The starting design was a 78-residue minibinder modelled against TsaE, a tRNA threonylcarbamoyladenosine biosynthesis protein from Verrucomicrobiota. All structures and binding effects here came from computation, not experiment.

Target: MPNAAATVALGREIGLVAKAGDVIALLGDLGAGKTTLTQGIVEGLGYEQEVTSPTFSLVQEYLGGRLEIFHFDFYRVEEEHELLDLGWDDYLDRQGVVIVEWPNLHSHLLPKHTWWLKLSHMEDGRLAEST

Starting design: QKLKPEGYVIIMRPPPDDDEDVTVEEIERRFDAFEKFILSSSASSVSSEDSDGFIITASRYIFDGYFFLFIRATKLSQ

Predicted complex (target, then binder):
Amino acid sequence: MPNAAATVALGREIGLVAKAGDVIALLGDLGAGKTTLTQGIVEGLGYEQEVTSPTFSLVQEYLGGRLEIFHFDFYRVEEEHELLDLGWDDYLDRQGVVIVEWPNLHSHLLPKHTWWLKLSHMEDGRLAEST
Amino acid sequence: QKLKPEGYVIIMRPPPDDDEDVTVEEIERRFDAFEKFILSSSASSVSSEDSDGFIITASRYIFDGYFFLFIRATKLSQ
Repeated sequence: MPNAAATVALGREIGLVAKAGDVIALLGDLGAGKTTLTQGIVEGLGYEQEVTSPTFSLVQEYLGGRLEIFHFDFYRVEEEHELLDLGWDDYLDRQGVVIVEWPNLHSHLLPKHTWWLKLSHMEDGRLAEST
Repeated sequence: QKLKPEGYVIIMRPPPDDDEDVTVEEIERRFDAFEKFILSSSASSVSSEDSDGFIITASRYIFDGYFFLFIRATKLSQ
């Protein structure tokens, strides 16, 4: 099975248990499957359309599932006021699910109840090298 | 020899109502400690079957005062 399918399955479980107001901060290296995991999460919340990283828009909304989903990517954000100007506080108040890529870059904005998720290399050799 | 899981994620949440500021460095330290713990132990778990043929196993822990969720996907063989 490709690693991507397992990543989607993991994300789907997360989406199934997500609750209104949850914030999920995705730690890990760029290209470690963050967008693939997010695809799973949005599918678990009942959203069936394709997910892409909001690299250029800084935020993407996915509407029509069980909960609204607000997908942020902090990678290109130079100053925290840019996120505040986008309405970061308003998104937190909307009682959807907030997903944040690259949360370490502006971690002061994250609420204390944030669920931190660490993406590790999920298949290549790390687990296979245990005996 | 051993069955290898297809992948896993670790999710962590600090305790509620804690006034302590949580730094990314502290978060990463706790992830590393928990990962070492969970990969070296026999875990009991609640499982469900995903529509793509994976067995999804979710285990909940309180470790070092924080809530952890460990989710694994294992290939369902047919």

The binder's first strand paired with a target strand through backbone hydrogen bonds, I10 to target K118 and M12 to target W116. From the binder's first helix, V24, I27 and F31 gathered around target W116, while its later strands laid F54, I56, I71 and A73 against the target helix spanning A5 to E13. Binder D21 and D32 formed salt bridges with target K112 and K118, respectively, and binder D50 and D52 both paired with target R12.

Below, changes always refer to the binder, and the baseline is the best design at that point.

## Trial 1: M12I/V24Y

M12I/V24Y gave a predicted loss. In the first strand, I12 kept the backbone bond to target W116. In the helix, V24 had rested against target N104 and W116, whereas Y24 found no stable partner. The pose shifted and binder I27 also left W116. Tyrosine may have been too bulky, though neither change was tested alone.

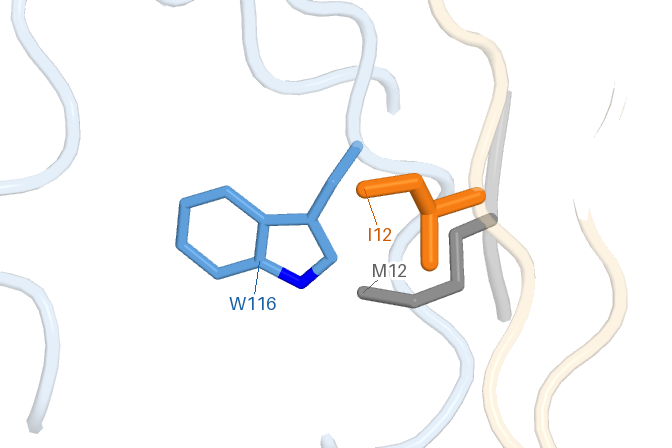
M12I beside target W116, with the old side chain gray, the new one orange and target residues blue. Here and below, any dashes link polar atoms that lie close in one sampled model; a bond that most other predictions lack is treated as absent in the text.

## Trial 2: E35R/D52L

E35R/D52L scored about level with the baseline. Helix residue E35 had only grazed target S120, and R35 held no contact. Leucine in the loop removed D52's salt bridge to target R12, and binder D50 lost its own. Binder E28 replaced D32 in pairing with target K118. These particular charge pairs appeared dispensable, or were offset by new contacts.

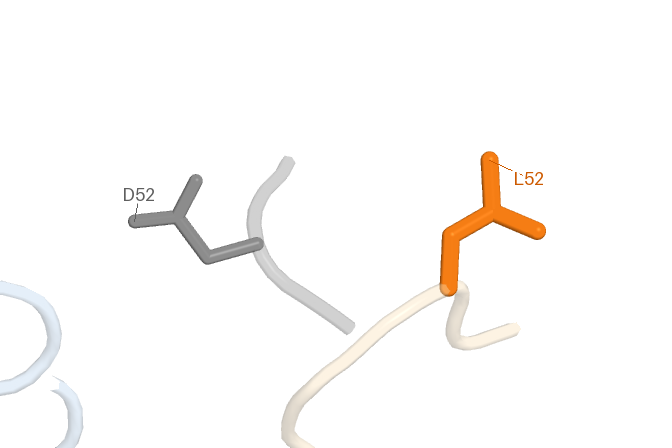
D52L with the old binder overlaid on the new pose, and no target residue near enough to draw.

## Trial 3: V9W

V9W produced a large predicted loss. The first-strand valine had sat against target L117; tryptophan instead reached target A6, T7, L10 and L119. Binder D50 and I56 lost contacts with the target helix, suggesting that the large ring disturbed the fit along it.

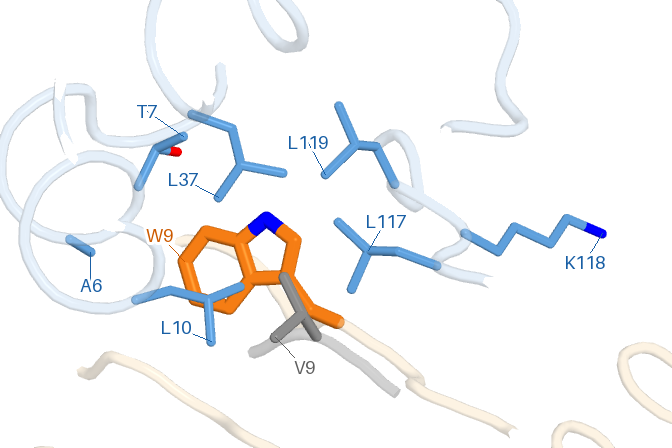
V9W among target A6, T7, L10, L37 and L117 to L119.

## Trial 4: K2R

K2R made no appreciable difference to the prediction. Near the start of the first strand, neither side chain engaged the target consistently, and the swap preserved the positive charge.

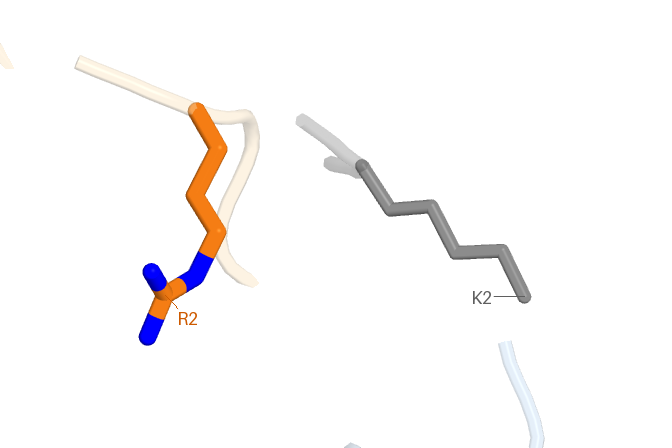
K2R with the old binder superimposed on the new pose, and no target residue within drawing range.

## Trial 5: I11H/F54Y

I11H/F54Y scored below the baseline. First-strand H11 kept target W115 and L117 but lost I14. On the third strand, Y54 kept target A5 and A6, gave up A9 and hydrogen-bonded to N3. Both changes put polar groups against nonpolar surface, so either could have been responsible.

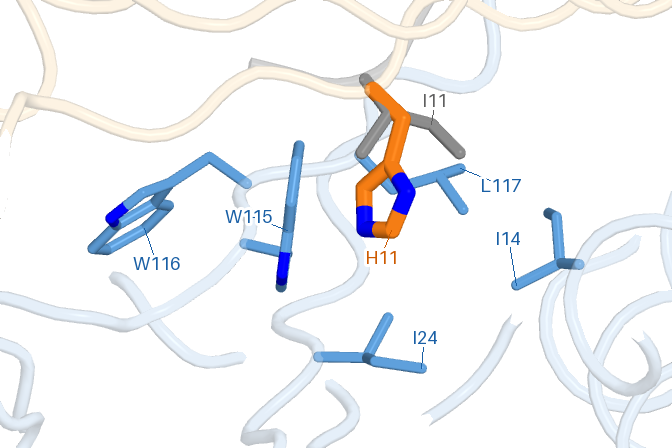
I11H with target I14, I24 and W115 to L117.

## Trial 6: P5L

P5L brought a predicted gain and became the baseline. Proline had brushed target L127 and leucine only brushed target R126, so direct packing explained little. Nearby, binder E6 gained a hydrogen bond to target N3, and binder V9 reached target L10. Removing proline, which lacks a backbone NH and suits strands poorly, may have helped the first strand settle.

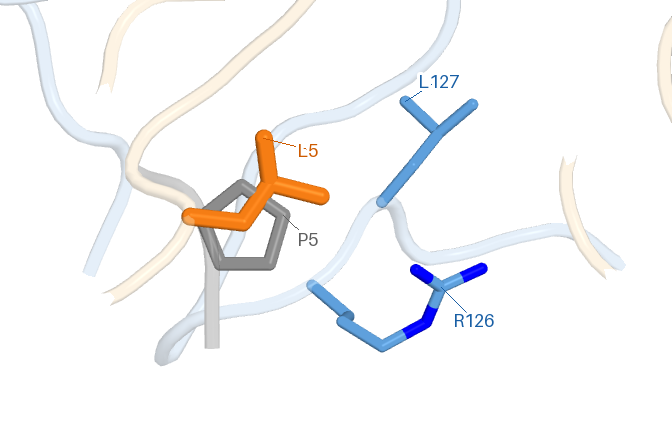
P5L next to target R126 and L127.

## Trial 7: R13Y/F31W

With R13Y/F31W, the design fell below the baseline. First-strand R13 had lain along target H113 and W115, while Y13 merely skimmed T114. In the helix, W31 met the same target residues as phenylalanine: L27, W116, L117 and K118. Losing the arginine's packing was a plausible cause, but crowding by tryptophan could not be excluded.

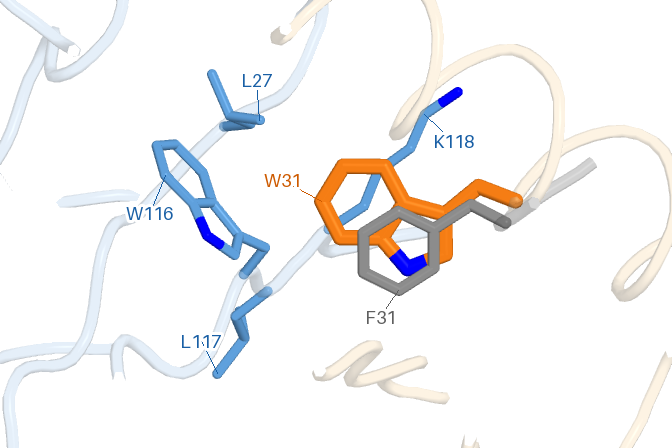
F31W against target L27 and W116 to K118.

## Trial 8: I11L

I11L scored above the baseline and was carried forward. Like isoleucine, leucine contacted target I14, W115 and L117. Elsewhere, binder E20 gained a hydrogen bond involving the backbone with target K112, and binder V24 slipped off target W116. Leucine's different branching may have fitted this hydrophobic patch better, although the contacts did not establish that.

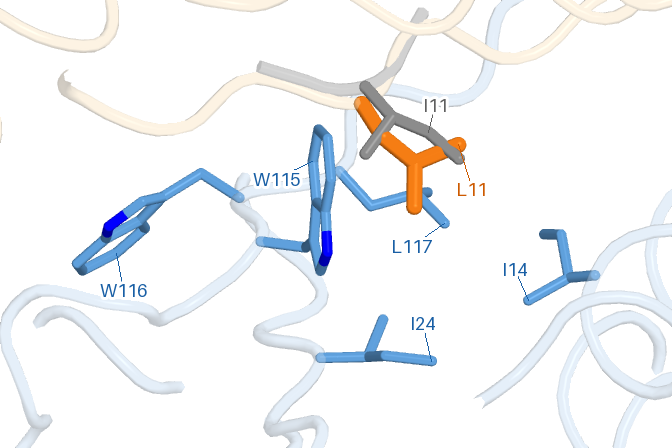
I11L amid target I14, I24 and W115 to L117.

## Trial 9: A73W

The outcome of A73W was a predicted loss. This fourth-strand alanine had touched target L10, and tryptophan added target A5 and A6. However, binder Y8 lost its backbone pairing with target S120, and binder E20 and D21 both released target K112. The extra bulk probably levered other parts of the interface apart.

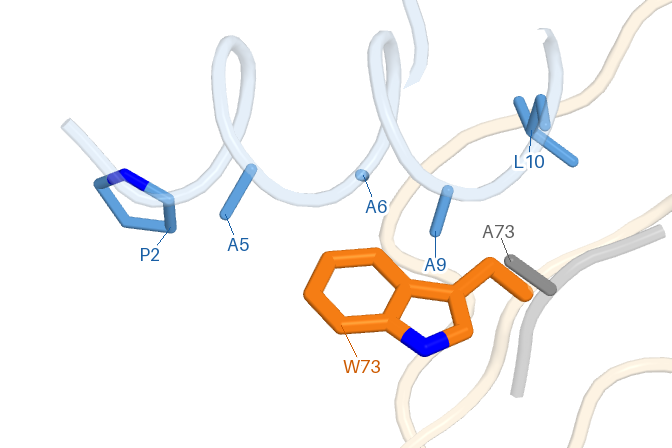
A73W facing target P2, A5, A6, A9 and L10.

## Trial 10: E6Y/S48R

E6Y/S48R yielded a predicted gain, and both changes entered the baseline. E6 had hydrogen-bonded to target N3; Y6 instead nestled against target P2, D124 and G125 and formed a backbone bond with M122. On the second strand, S48 had lacked a partner, while R48 formed a salt bridge with target E13. Strand pairing also extended, joining binder L3 to target A128 and E129. Aromatic packing and charge pairing could each have helped, and their shares were not separated.

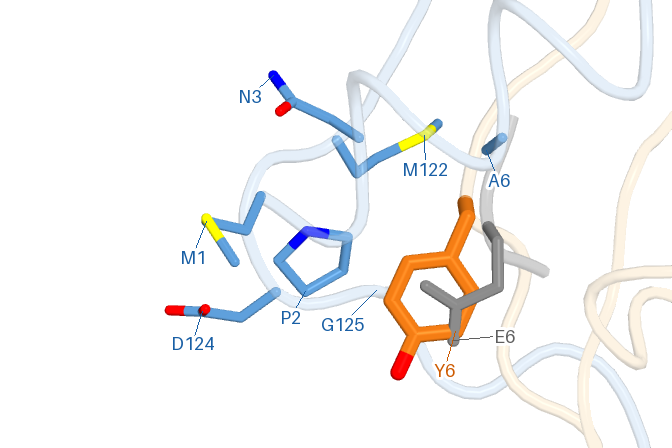
E6Y with target M1 to N3, A6, M122, D124 and G125.

## Trial 11: K4R/S51K

K4R/S51K left the prediction essentially unchanged. First-strand R4 kept lysine's contact with target R126 but not with G125. In the loop, S51 had hydrogen-bonded to target R12, whereas K51 lay against that arginine, bringing two positive charges together without an evident net cost.

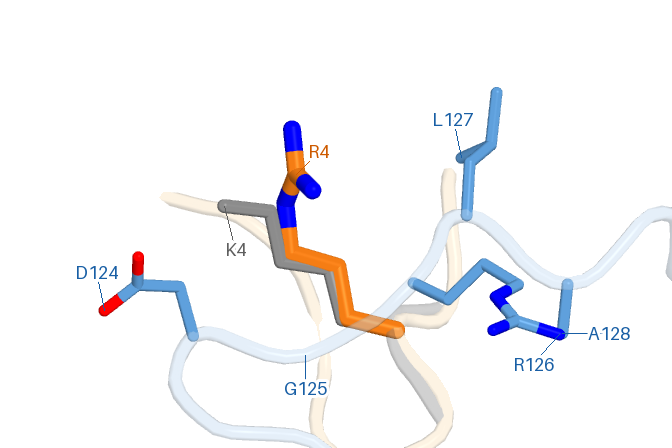
K4R alongside target D124 to A128.

## Trial 12: G7Y/S51K

G7Y/S51K came in below the baseline. First-strand G7 had lightly touched target L10 and S120 to M122; tyrosine pressed against target N3, A6 and M122. K51 again traded a hydrogen bond for a like-charge contact with target R12. Binder K2 left target L127, and binder L3 lost its pairing with target A128 and E129, suggesting that the ring displaced the strand's beginning.

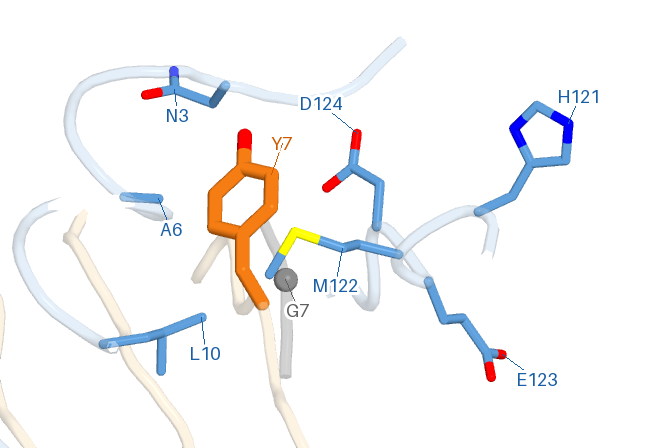
G7Y near target N3, A6, L10 and H121 to D124.

## Trial 13: V9K

V9K led to a predicted loss. In the baseline, valine sat among target L10, L117 and L119. Lysine kept the first two and exchanged L119 for L37, placing a charge among leucines, while binder K2, L3 and K4 each lost a contact. Together with V9W, this suggested a site suited to a compact, nonpolar side chain.

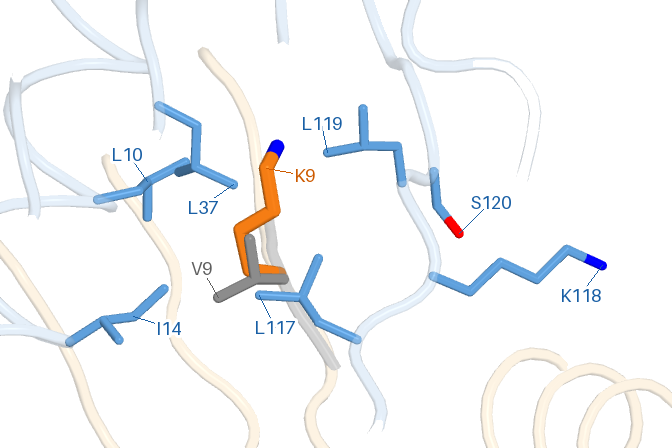
V9K surrounded by target L10, I14, L37 and L117 to S120.

## Trial 14: L5F/R13H

L5F/R13H scored below the baseline. F5 retained the backbone bond to target R126 but lost the packing that leucine by then had against target M122. H13 kept target W115 and lost H113, and binder L3 lost its bond to target E129. Both replacements of R13 had thus given up H113, though each came with a second change that might explain the loss.

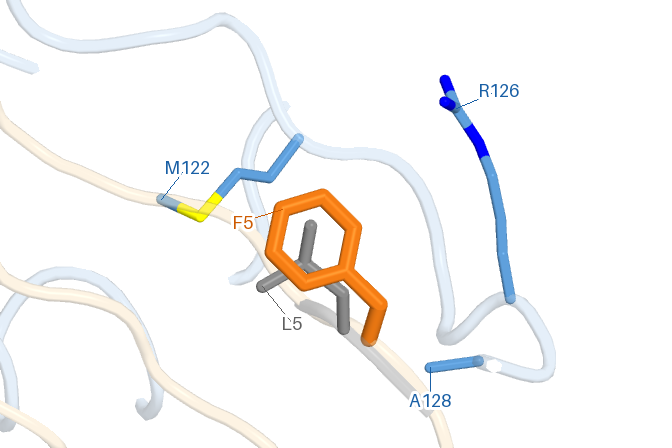
L5F beside target M122, R126 and A128.

## Trial 15: S51K

On its own, S51K scored on a par with the baseline. Lysine again replaced the hydrogen bond to target R12 with a like-charge contact, perhaps tolerated because both side chains are flexible. This pointed to G7Y as the likely source of the loss in trial 12.

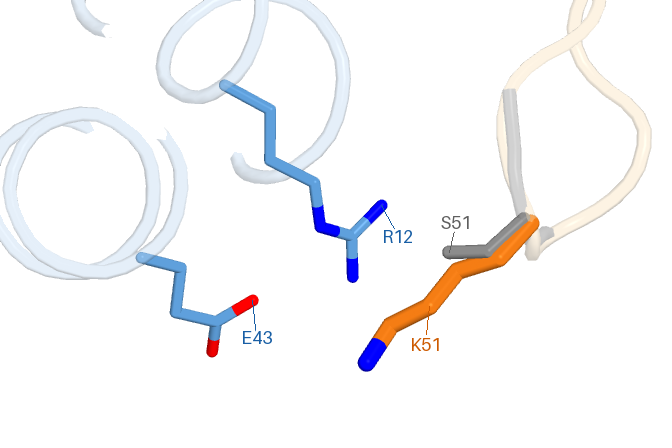
S51K with target R12 and E43.

## Trial 16: G7A

G7A gave neither a clear predicted gain nor a loss. Where glycine had made only glancing contacts, alanine rested against target H121. Binder A73 picked up target A6, while binder L11 lost target I14. The site apparently had room for a methyl group, but not comfortably for tyrosine.

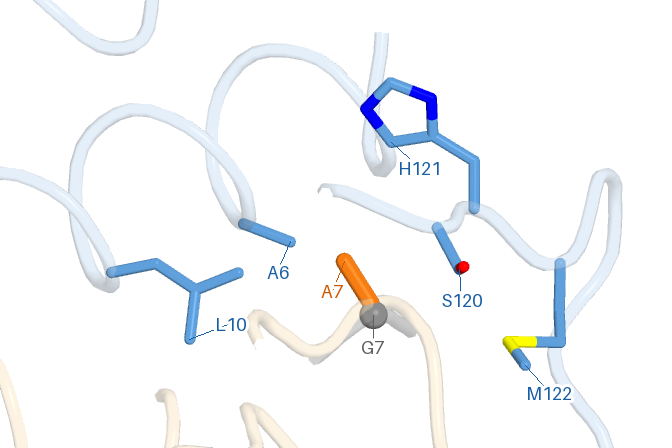
G7A among target A6, L10 and S120 to M122.

## Final design and target preferences

The best design was the baseline set in trial 10, carrying P5L/E6Y/I11L/S48R. It scored far above the starting design, with a confidently predicted interface.

Final design: QKLKLYGYVILMRPPPDDDEDVTVEEIERRFDAFEKFILSSSASSVSREDSDGFIITASRYIFDGYFFLFIRATKLSQ

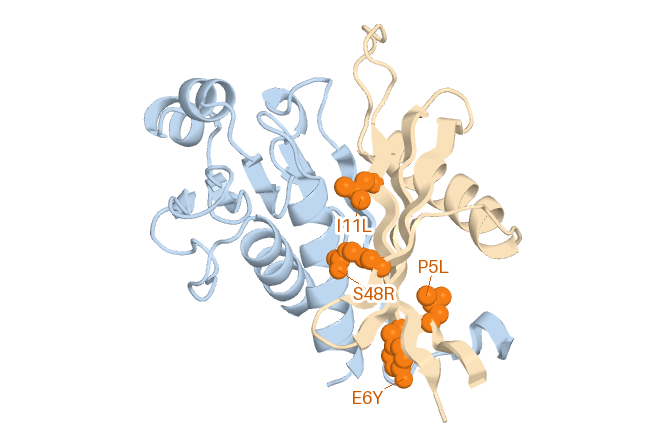
The whole final complex, with the target pale blue, the binder pale orange and side chains that differ from the start as orange spheres.

The predictions favored a long first strand, paired through its backbone with the target between W116 and T131. Along it, they preferred leucine to proline at binder position 5, a tiny residue at 7, compact nonpolar valine at 9 and leucine at 11. Tyrosine at 6 and arginine at 48, the latter opposite target E13, were favored as a pair. Arginine at 13 appeared worth keeping for its packing against target H113 and W115.

The best model also retained hydrophobic V24, I27 and F31 around target W116, and F54, I56, I71 and A73 against the target helix. Binder positions 2, 4, 35, 51 and 52 tolerated the changes tried. The predictions argued against large rings at 7, 9 and 73, a charge at 9, and any added contact that came at the expense of strand pairing.